# A helical minibinder against Immunity protein 48

## The starting interface

The starting design was a 63-residue minibinder that laid two helices across a largely helical surface of Immunity protein 48 from Bacillota. All structures and binding effects described here were computed rather than measured, and are best read as plausible estimates.

Target sequence: MKENTVNEAIEMVDKFLSLVTIDLDDDLDKQLVAAYIFGMLNGKAHEELIQPTDVQALMIRIGIDKLSYPTETAYQMTQFMIDATDREFHPTVNDIIHRGIEAYYLFVEKNYDKLVGDFKYIIETIKQE

Starting design: MSFDFFDERLADQRRAFREALEEFVEKKAEENGGSPDGFEFSEEILIEFNESIADLFEERLRR

Predicted structure:
């Protein structure tokens, strides 16, 4: 994978995180935002033909660097997200990953209002508030 | 909103993960003289696998 593509993925995640409000001390918030980001990375990977194992590596790095996961926990989180690509493993996380794929396209279109609104709707729906 | 929209992409991700893990397990079993068939995925093996994926990624970026 080219360095530009990696930098673009990192910048996308940085921009997204600057637009939303999450509590990194809340395990549920971390899991939900991680699933959404994993979806966004897969959207980018689909469009730019990034290999799946590079998406795996990117997710691990983002988990450590931006979501405050300890290294081995970032491995476990990434494994969980990959498992959740199967709807029967975890239907809710699977749905969030799919919403993240769509969010990649909202990001590319610079439709940040819809992107933020979609993420907020997910958080509110999952937390039943 | 359609949740089936990228199922094929996610299936590719899952398949690639499985294939890479099987290859990793195969190499580990050969190094220890064992058979990869029926090899259980322990937490330790998964940690080593993810570490190897992260290391390979960084190596490719340095080139």

On the binder's first helix, F6 rested against target I101 and Y105, R9 and R14 hydrogen-bonded to target N42 and T85 respectively, and F17 met target Q56, Q79 and I82. On the second helix, I47, N50 and E51 gathered around target Y75, while I53 and F57 covered the target helix running from T53 to L58. Binder R60 formed a salt bridge with target D54.

Each trial made one swap in the binder and was compared with the baseline, meaning the best design up to that point.

## The N-terminal region and the helix faces

The model suggested that the first swap, M1Y, left affinity about where it was. The methionine, in a loop at the start of the binder, had only grazed target E102, and the tyrosine found no lasting partner. Binder F5 gained a contact with target H46 to no evident benefit, and the starting design remained the baseline.

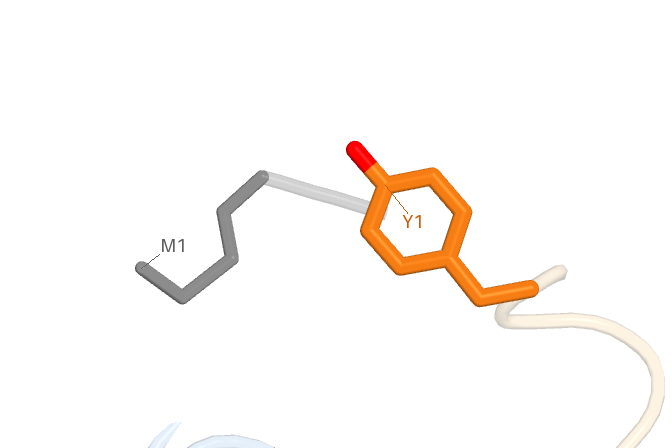
M1Y, with the old binder laid onto the new pose, the old side chain gray and the new one orange; target residues, blue in other close-ups, are too distant to appear. Here and below, any dashes link polar atoms that lie close in one sampled model; the text counts only contacts that most of the models share.

With I53Q, the binder was predicted to hold the target less tightly. The isoleucine, on the second helix, had lain against target T53, Q56 and A57, whereas the variant could not be placed reliably. A polar amide probably made a poor cover for the methyl groups of that patch.

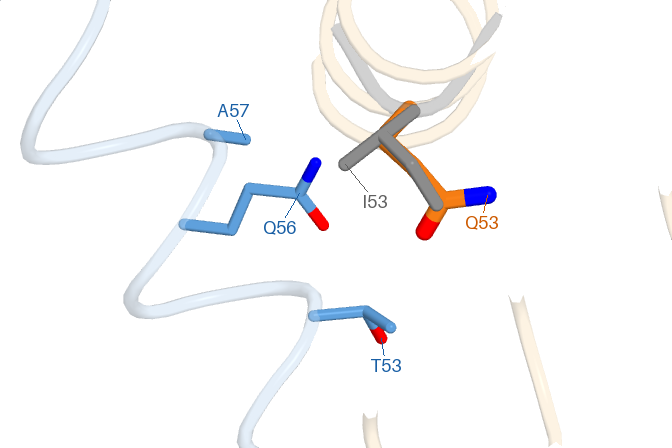
I53Q beside target T53, Q56 and A57.

The R9W variant outperformed the baseline in predicted binding, and the swap was carried forward. Tryptophan gave up the arginine's hydrogen bond to target N42 but lay against that residue as well as A45 and H46. Its broad ring plausibly suited the alanine and histidine better than a flexible, charged chain had. Elsewhere, binder F6 reached target H46 and binder A54 reached target I60, while binder L10 left target I97 and I101 and binder Q13 left target F38.

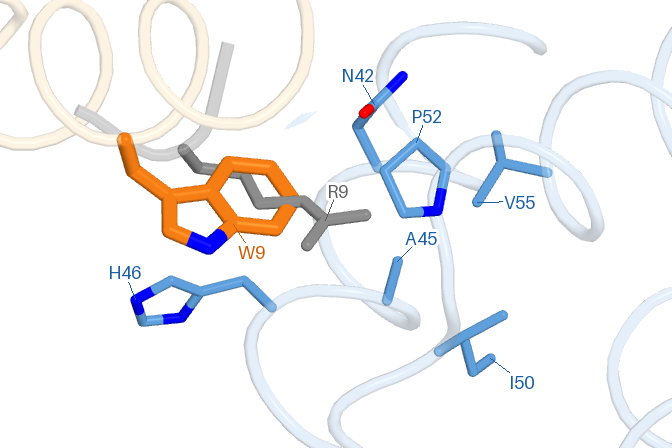
R9W among target N42, A45, H46, I50, P52 and V55.

Versus the new baseline, the A20F variant was expected to be a far weaker binder. The alanine, on the first helix, had only brushed target T53, and no dependable arrangement of the complex emerged with phenylalanine. There may have been too little room for a rigid ring.

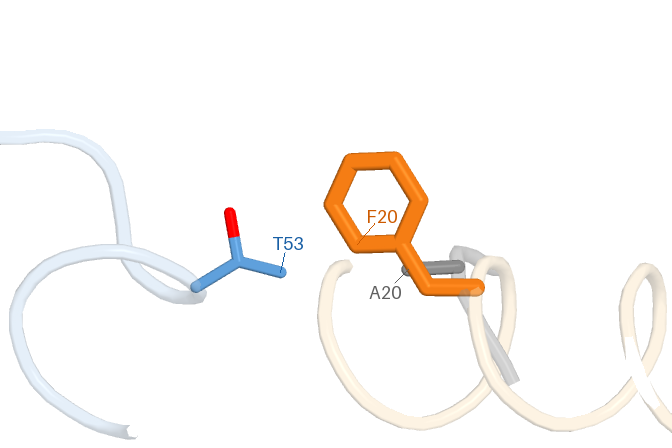
A20F next to target T53.

The computed consequence of F6S was roughly preserved binding, and the baseline kept F6. Serine lost the ring's contacts with target H46, I101 and Y105 but hydrogen-bonded to target H98. Binder F5 moved onto target I101 and Y105, and binder F3 shifted from target H98 to Y105, so neighbouring rings may have made up the loss. Binder F17 also lost touch with target Q79.

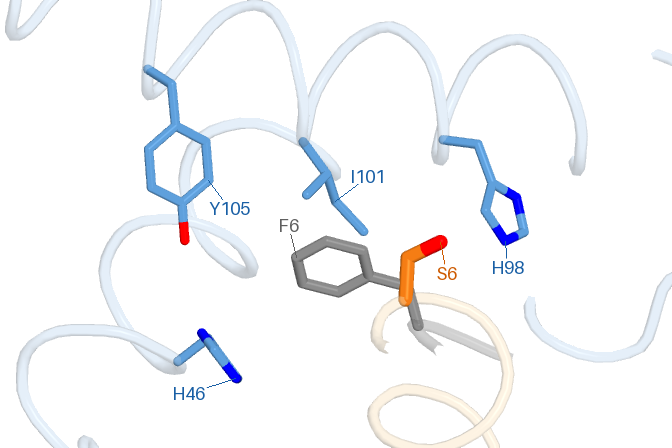
F6S with target H46, H98, I101 and Y105.

## Around the target helix from P52 to L58

Following F57D, the modelled complex was far less stable. The phenylalanine, on the second helix, had occupied a mostly nonpolar site formed by target M1, V6, D54, A57 and L58. The variant had no reliable placement, probably because aspartate removed the ring and brought a negative charge near target D54.

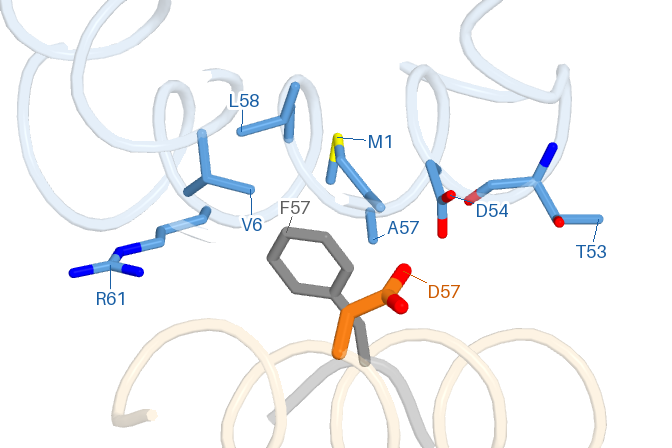
F57D at the site formed by target M1, V6, D54, A57 and L58.

The model suggested that I53L left affinity far lower than before. In place of the isoleucine's fit against target T53, Q56 and A57, it offered no trustworthy binding geometry. Leucine is similarly hydrophobic but branches one carbon farther from the backbone. Taken with I53Q, this implied that shape mattered here, and that nonpolar character alone was insufficient.

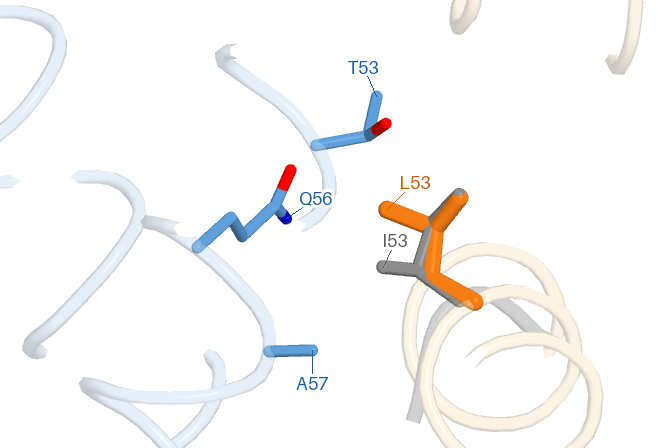
I53L facing target T53, Q56 and A57.

With F57Y, the binder appeared in the model to bind far less tightly. Only a hydroxyl was added to the ring that had sat among target M1, V6, D54, A57 and L58, yet the binder's position became uncertain. The site may have lacked either the space or a hydrogen-bonding partner for that group.

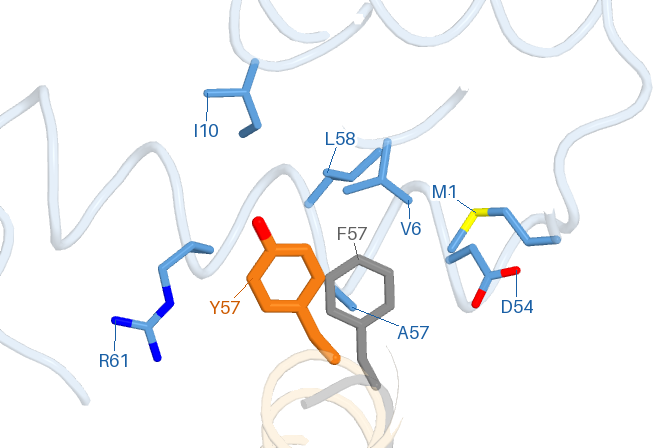
F57Y surrounded by target M1, V6, I10, D54, A57, L58 and R61.

The Q13K variant's predicted binding fell far short of the baseline's. The glutamine, on the first helix, had rested on target P52, and the lysine variant could not be positioned with confidence. That modest contact did not explain so large a loss, although placing a charge in a sheltered part of the interface could have contributed.

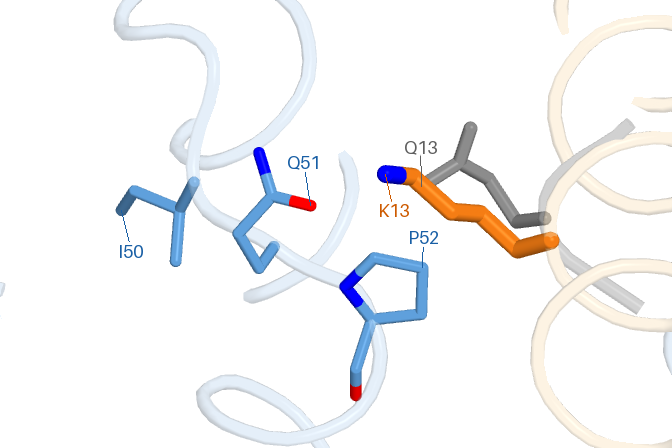
Q13K near target I50, Q51 and P52, with the variant laid onto the earlier design's pose.

## The surface around target Y75

Versus the baseline, the N50F variant was predicted to be the weaker binder. The asparagine had hydrogen-bonded to target Q56 while lying against target I60 and Y75, and no well-defined complex was found after the swap. Phenylalanine might have suited the latter two residues, but it was bulkier and could not supply the hydrogen bond.

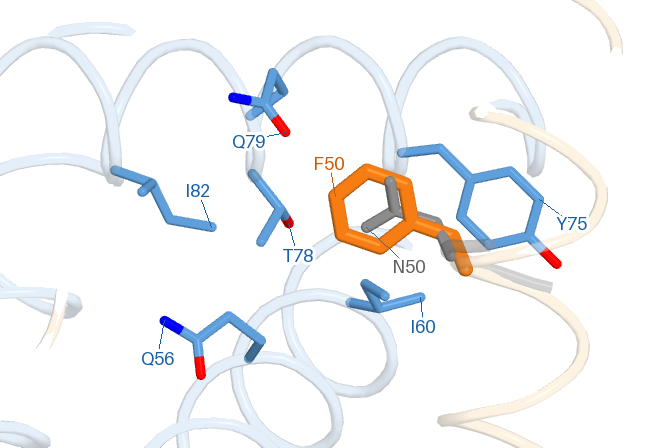
N50F with target Q56, I60, Y75, T78, Q79 and I82.

The predicted consequence of E51L was greatly weakened binding. The glutamate had leaned on target Y75, and the leucine variant settled into no convincing position. The contacts did not account for this, since leucine can ordinarily pack against a tyrosine ring.

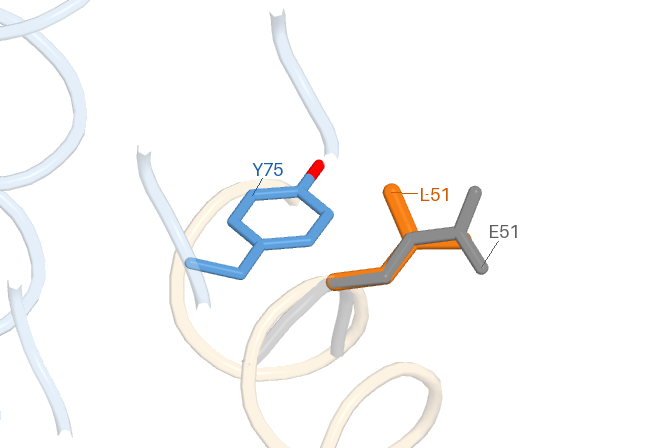
E51L beside target Y75.

Following N50I, the computed complex was far less stable. The asparagine's hydrogen bond to target Q56 and its contacts with target I60 and Y75 again gave way to an uncertain placement. Because nonpolar replacements of different sizes had both fared badly, the polar amide itself seemed important.

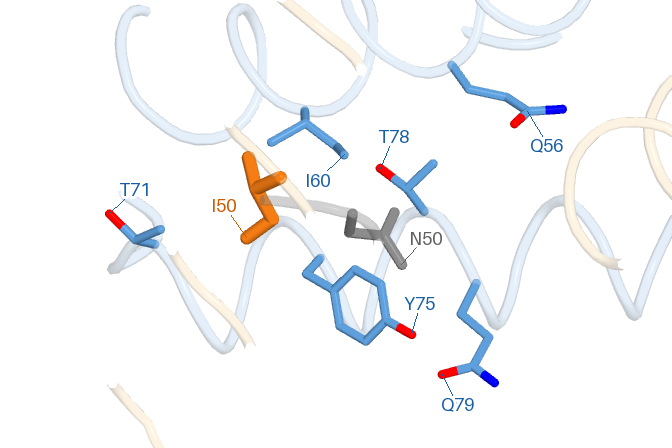
N50I among target Q56, I60, T71, Y75, T78 and Q79.

## The flanks of the interface

The model suggested that F6M lowered affinity. Methionine kept the phenylalanine's contacts with target H46 and I101 but lost target Y105. Unlike the serine variant, this one gained neither a hydrogen bond nor cover from neighbouring rings, which may explain why the more conservative swap fared worse.

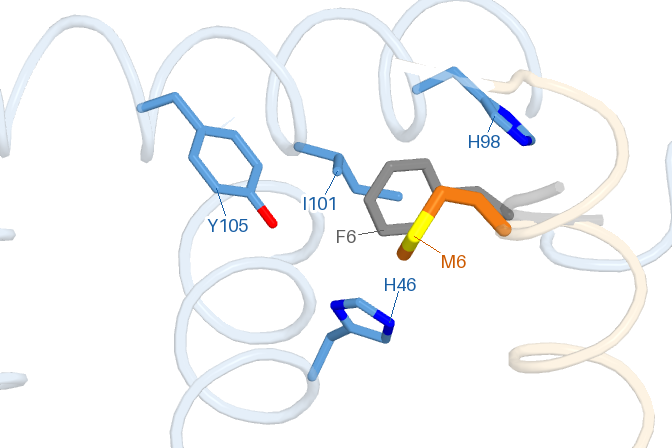
F6M alongside target H46, H98, I101 and Y105.

With A20L, the binder was expected to bind less tightly. Leucine, like alanine, made only glancing contact with target T53. Binder I47 gained target Q76 and binder N50 hydrogen-bonded to target Q79, but binder I53 lost target A57 and binder F57 lost target M1. As with A20F, the added bulk may have disturbed how the helices sat.

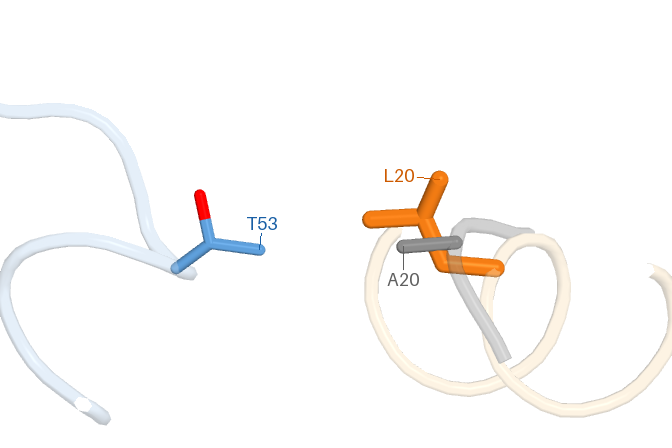
A20L next to target T53.

The I47S variant underperformed the baseline in modelled binding. Serine replaced the isoleucine's packing against target E72 and Y75 with a hydrogen bond to E72, apparently too little return for the lost nonpolar surface. Although binder A16 regained target P52, binder E43 lost a hydrogen bond to target Q76 and binder L46 lost contact with target Q79.

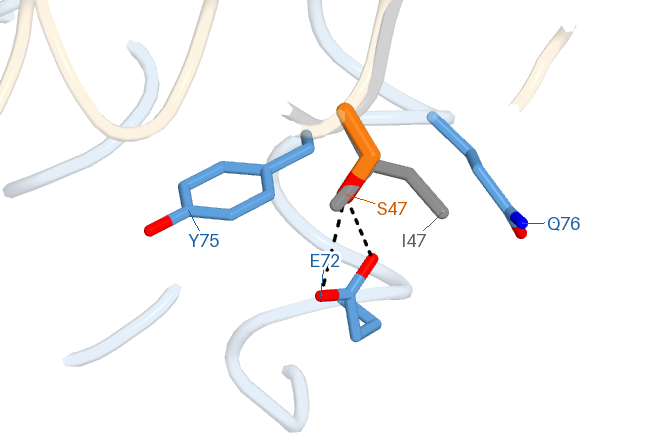
I47S facing target E72, Y75 and Q76.

Versus the baseline, the F57E variant was predicted to be much the weaker binder. The ring's contacts with target M1, V6, D54, A57 and L58 were replaced by no credible arrangement. Glutamate reaches farther than aspartate, but presumably brought the same mismatch of a negative charge with a largely nonpolar site beside an acidic residue.

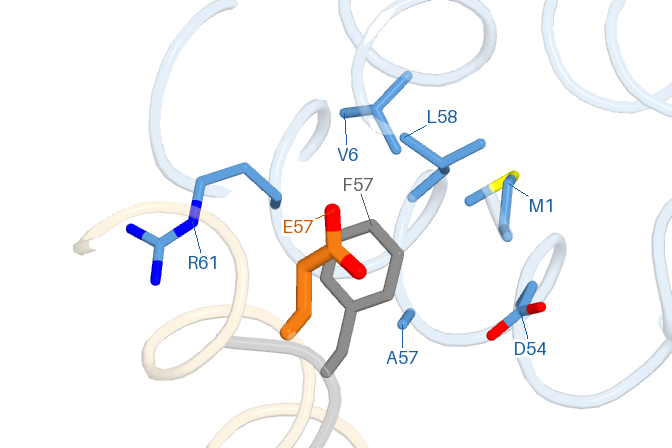
F57E with target M1, V6, D54, A57, L58 and R61.

## The centre, near target Q79 and I82

The computed consequence of F17L was greatly strengthened binding, and this swap joined R9W in the baseline. The phenylalanine had lain against target Q56, Q79 and I82, whereas leucine kept I82 and met target P52 and T53. Binder N50 gained a hydrogen bond to target Q79 and binder I47 reached target Q76, while binder F3 and Q13 left target H98 and P52, respectively. The smaller side chain plausibly fitted the nonpolar surfaces better and freed the target's glutamines for polar contacts. The new hydrogen bond was unlikely to be the whole explanation, since it had also appeared with A20L.

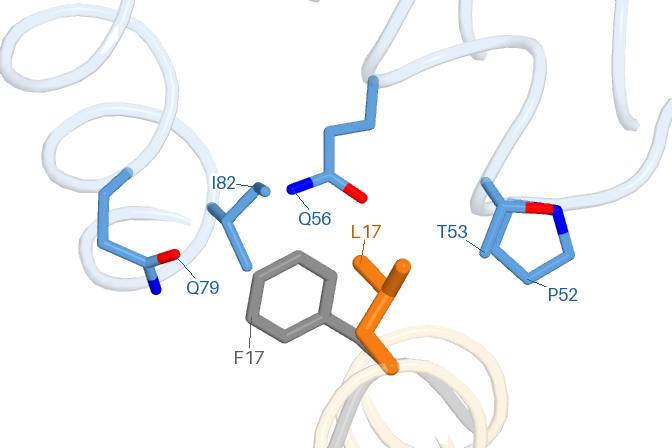
F17L amid target P52, T53, Q56, Q79 and I82.

Following L46G, the modelled complex was far less stable, and the swap was discarded. The leucine had rested on target Q79, whereas glycine made no persistent contact. Binder Q13 regained target P52, but the new contacts of binder I47 and N50 disappeared, as did a salt bridge from binder D7 to target R87. Glycine probably both removed a support and loosened the second helix.

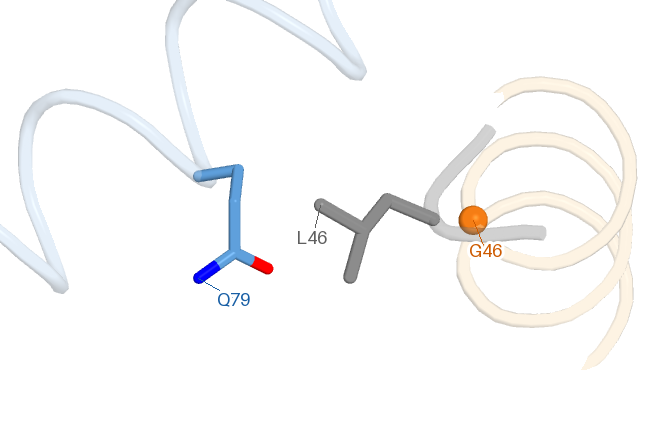
L46G beside target Q79.

## The patch at target H46, I101 and Y105

The model suggested that F6W raised affinity, and the swap was kept. Tryptophan met target H46, I101 and Y105 just as phenylalanine had, presumably covering them more fully with its larger ring. Binder M1, F3 and L10 gained contacts with target H46, H98 and I101, respectively. Against these gains, binder D7 lost its salt bridge with target R87 and its hydrogen bond to target H98, and binder R14 ceased packing against target T85 while remaining hydrogen-bonded to it.

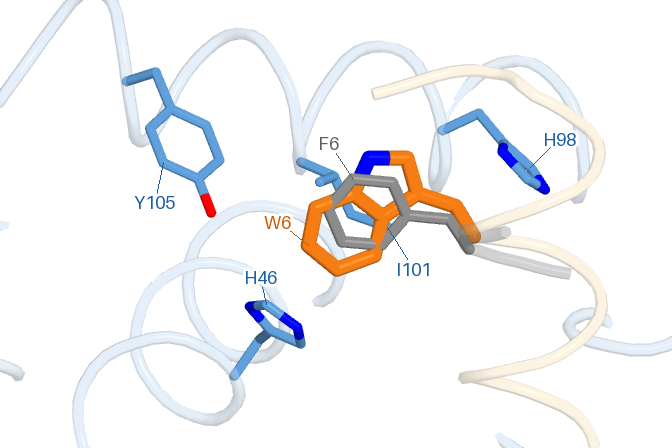
F6W against target H46, H98, I101 and Y105.

## The interface as a whole

The best design combined R9W, F17L and F6W. It was predicted to bind far better than the starting design, with a confidently modelled interface.

Final design: MSFDFWDEWLADQRRALREALEEFVEKKAEENGGSPDGFEFSEEILIEFNESIADLFEERLRR

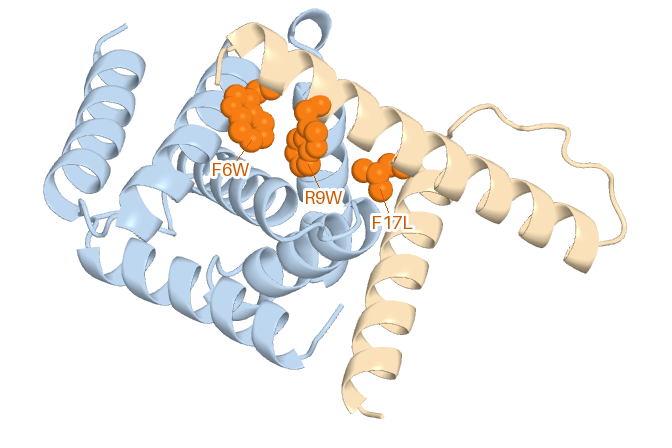
The final complex, with the target pale blue, the binder pale orange and the side chains changed by F6W, R9W and F17L as orange spheres.

On the binder's first helix, the predictions favoured tryptophan at position 6, over target H46, I101 and Y105, and at position 9, over target N42, A45 and H46. At position 17 they preferred leucine to phenylalanine against target P52, T53 and I82. Binder L10 and R14 also contacted the target around T85, although neither was varied.

On the second helix, they favoured retaining nonpolar L46 and I47 against target Q79, E72 and Q76, the amide of N50 for hydrogen bonds to target Q56 and Q79, and E51 beside target Y75. Binder position 53 was best served by the branching of isoleucine, and position 57 by a plain phenyl ring in the site around target V6, A57 and L58.

The predictions argued against bulk at binder position 20, lysine at 13, methionine at 6, and very small side chains at 46 or 47. They likewise disfavoured nonpolar replacements at 50 or 51 and acidic ones at 57. At positions 53 and 57, even the close substitutes leucine and tyrosine carried large predicted costs.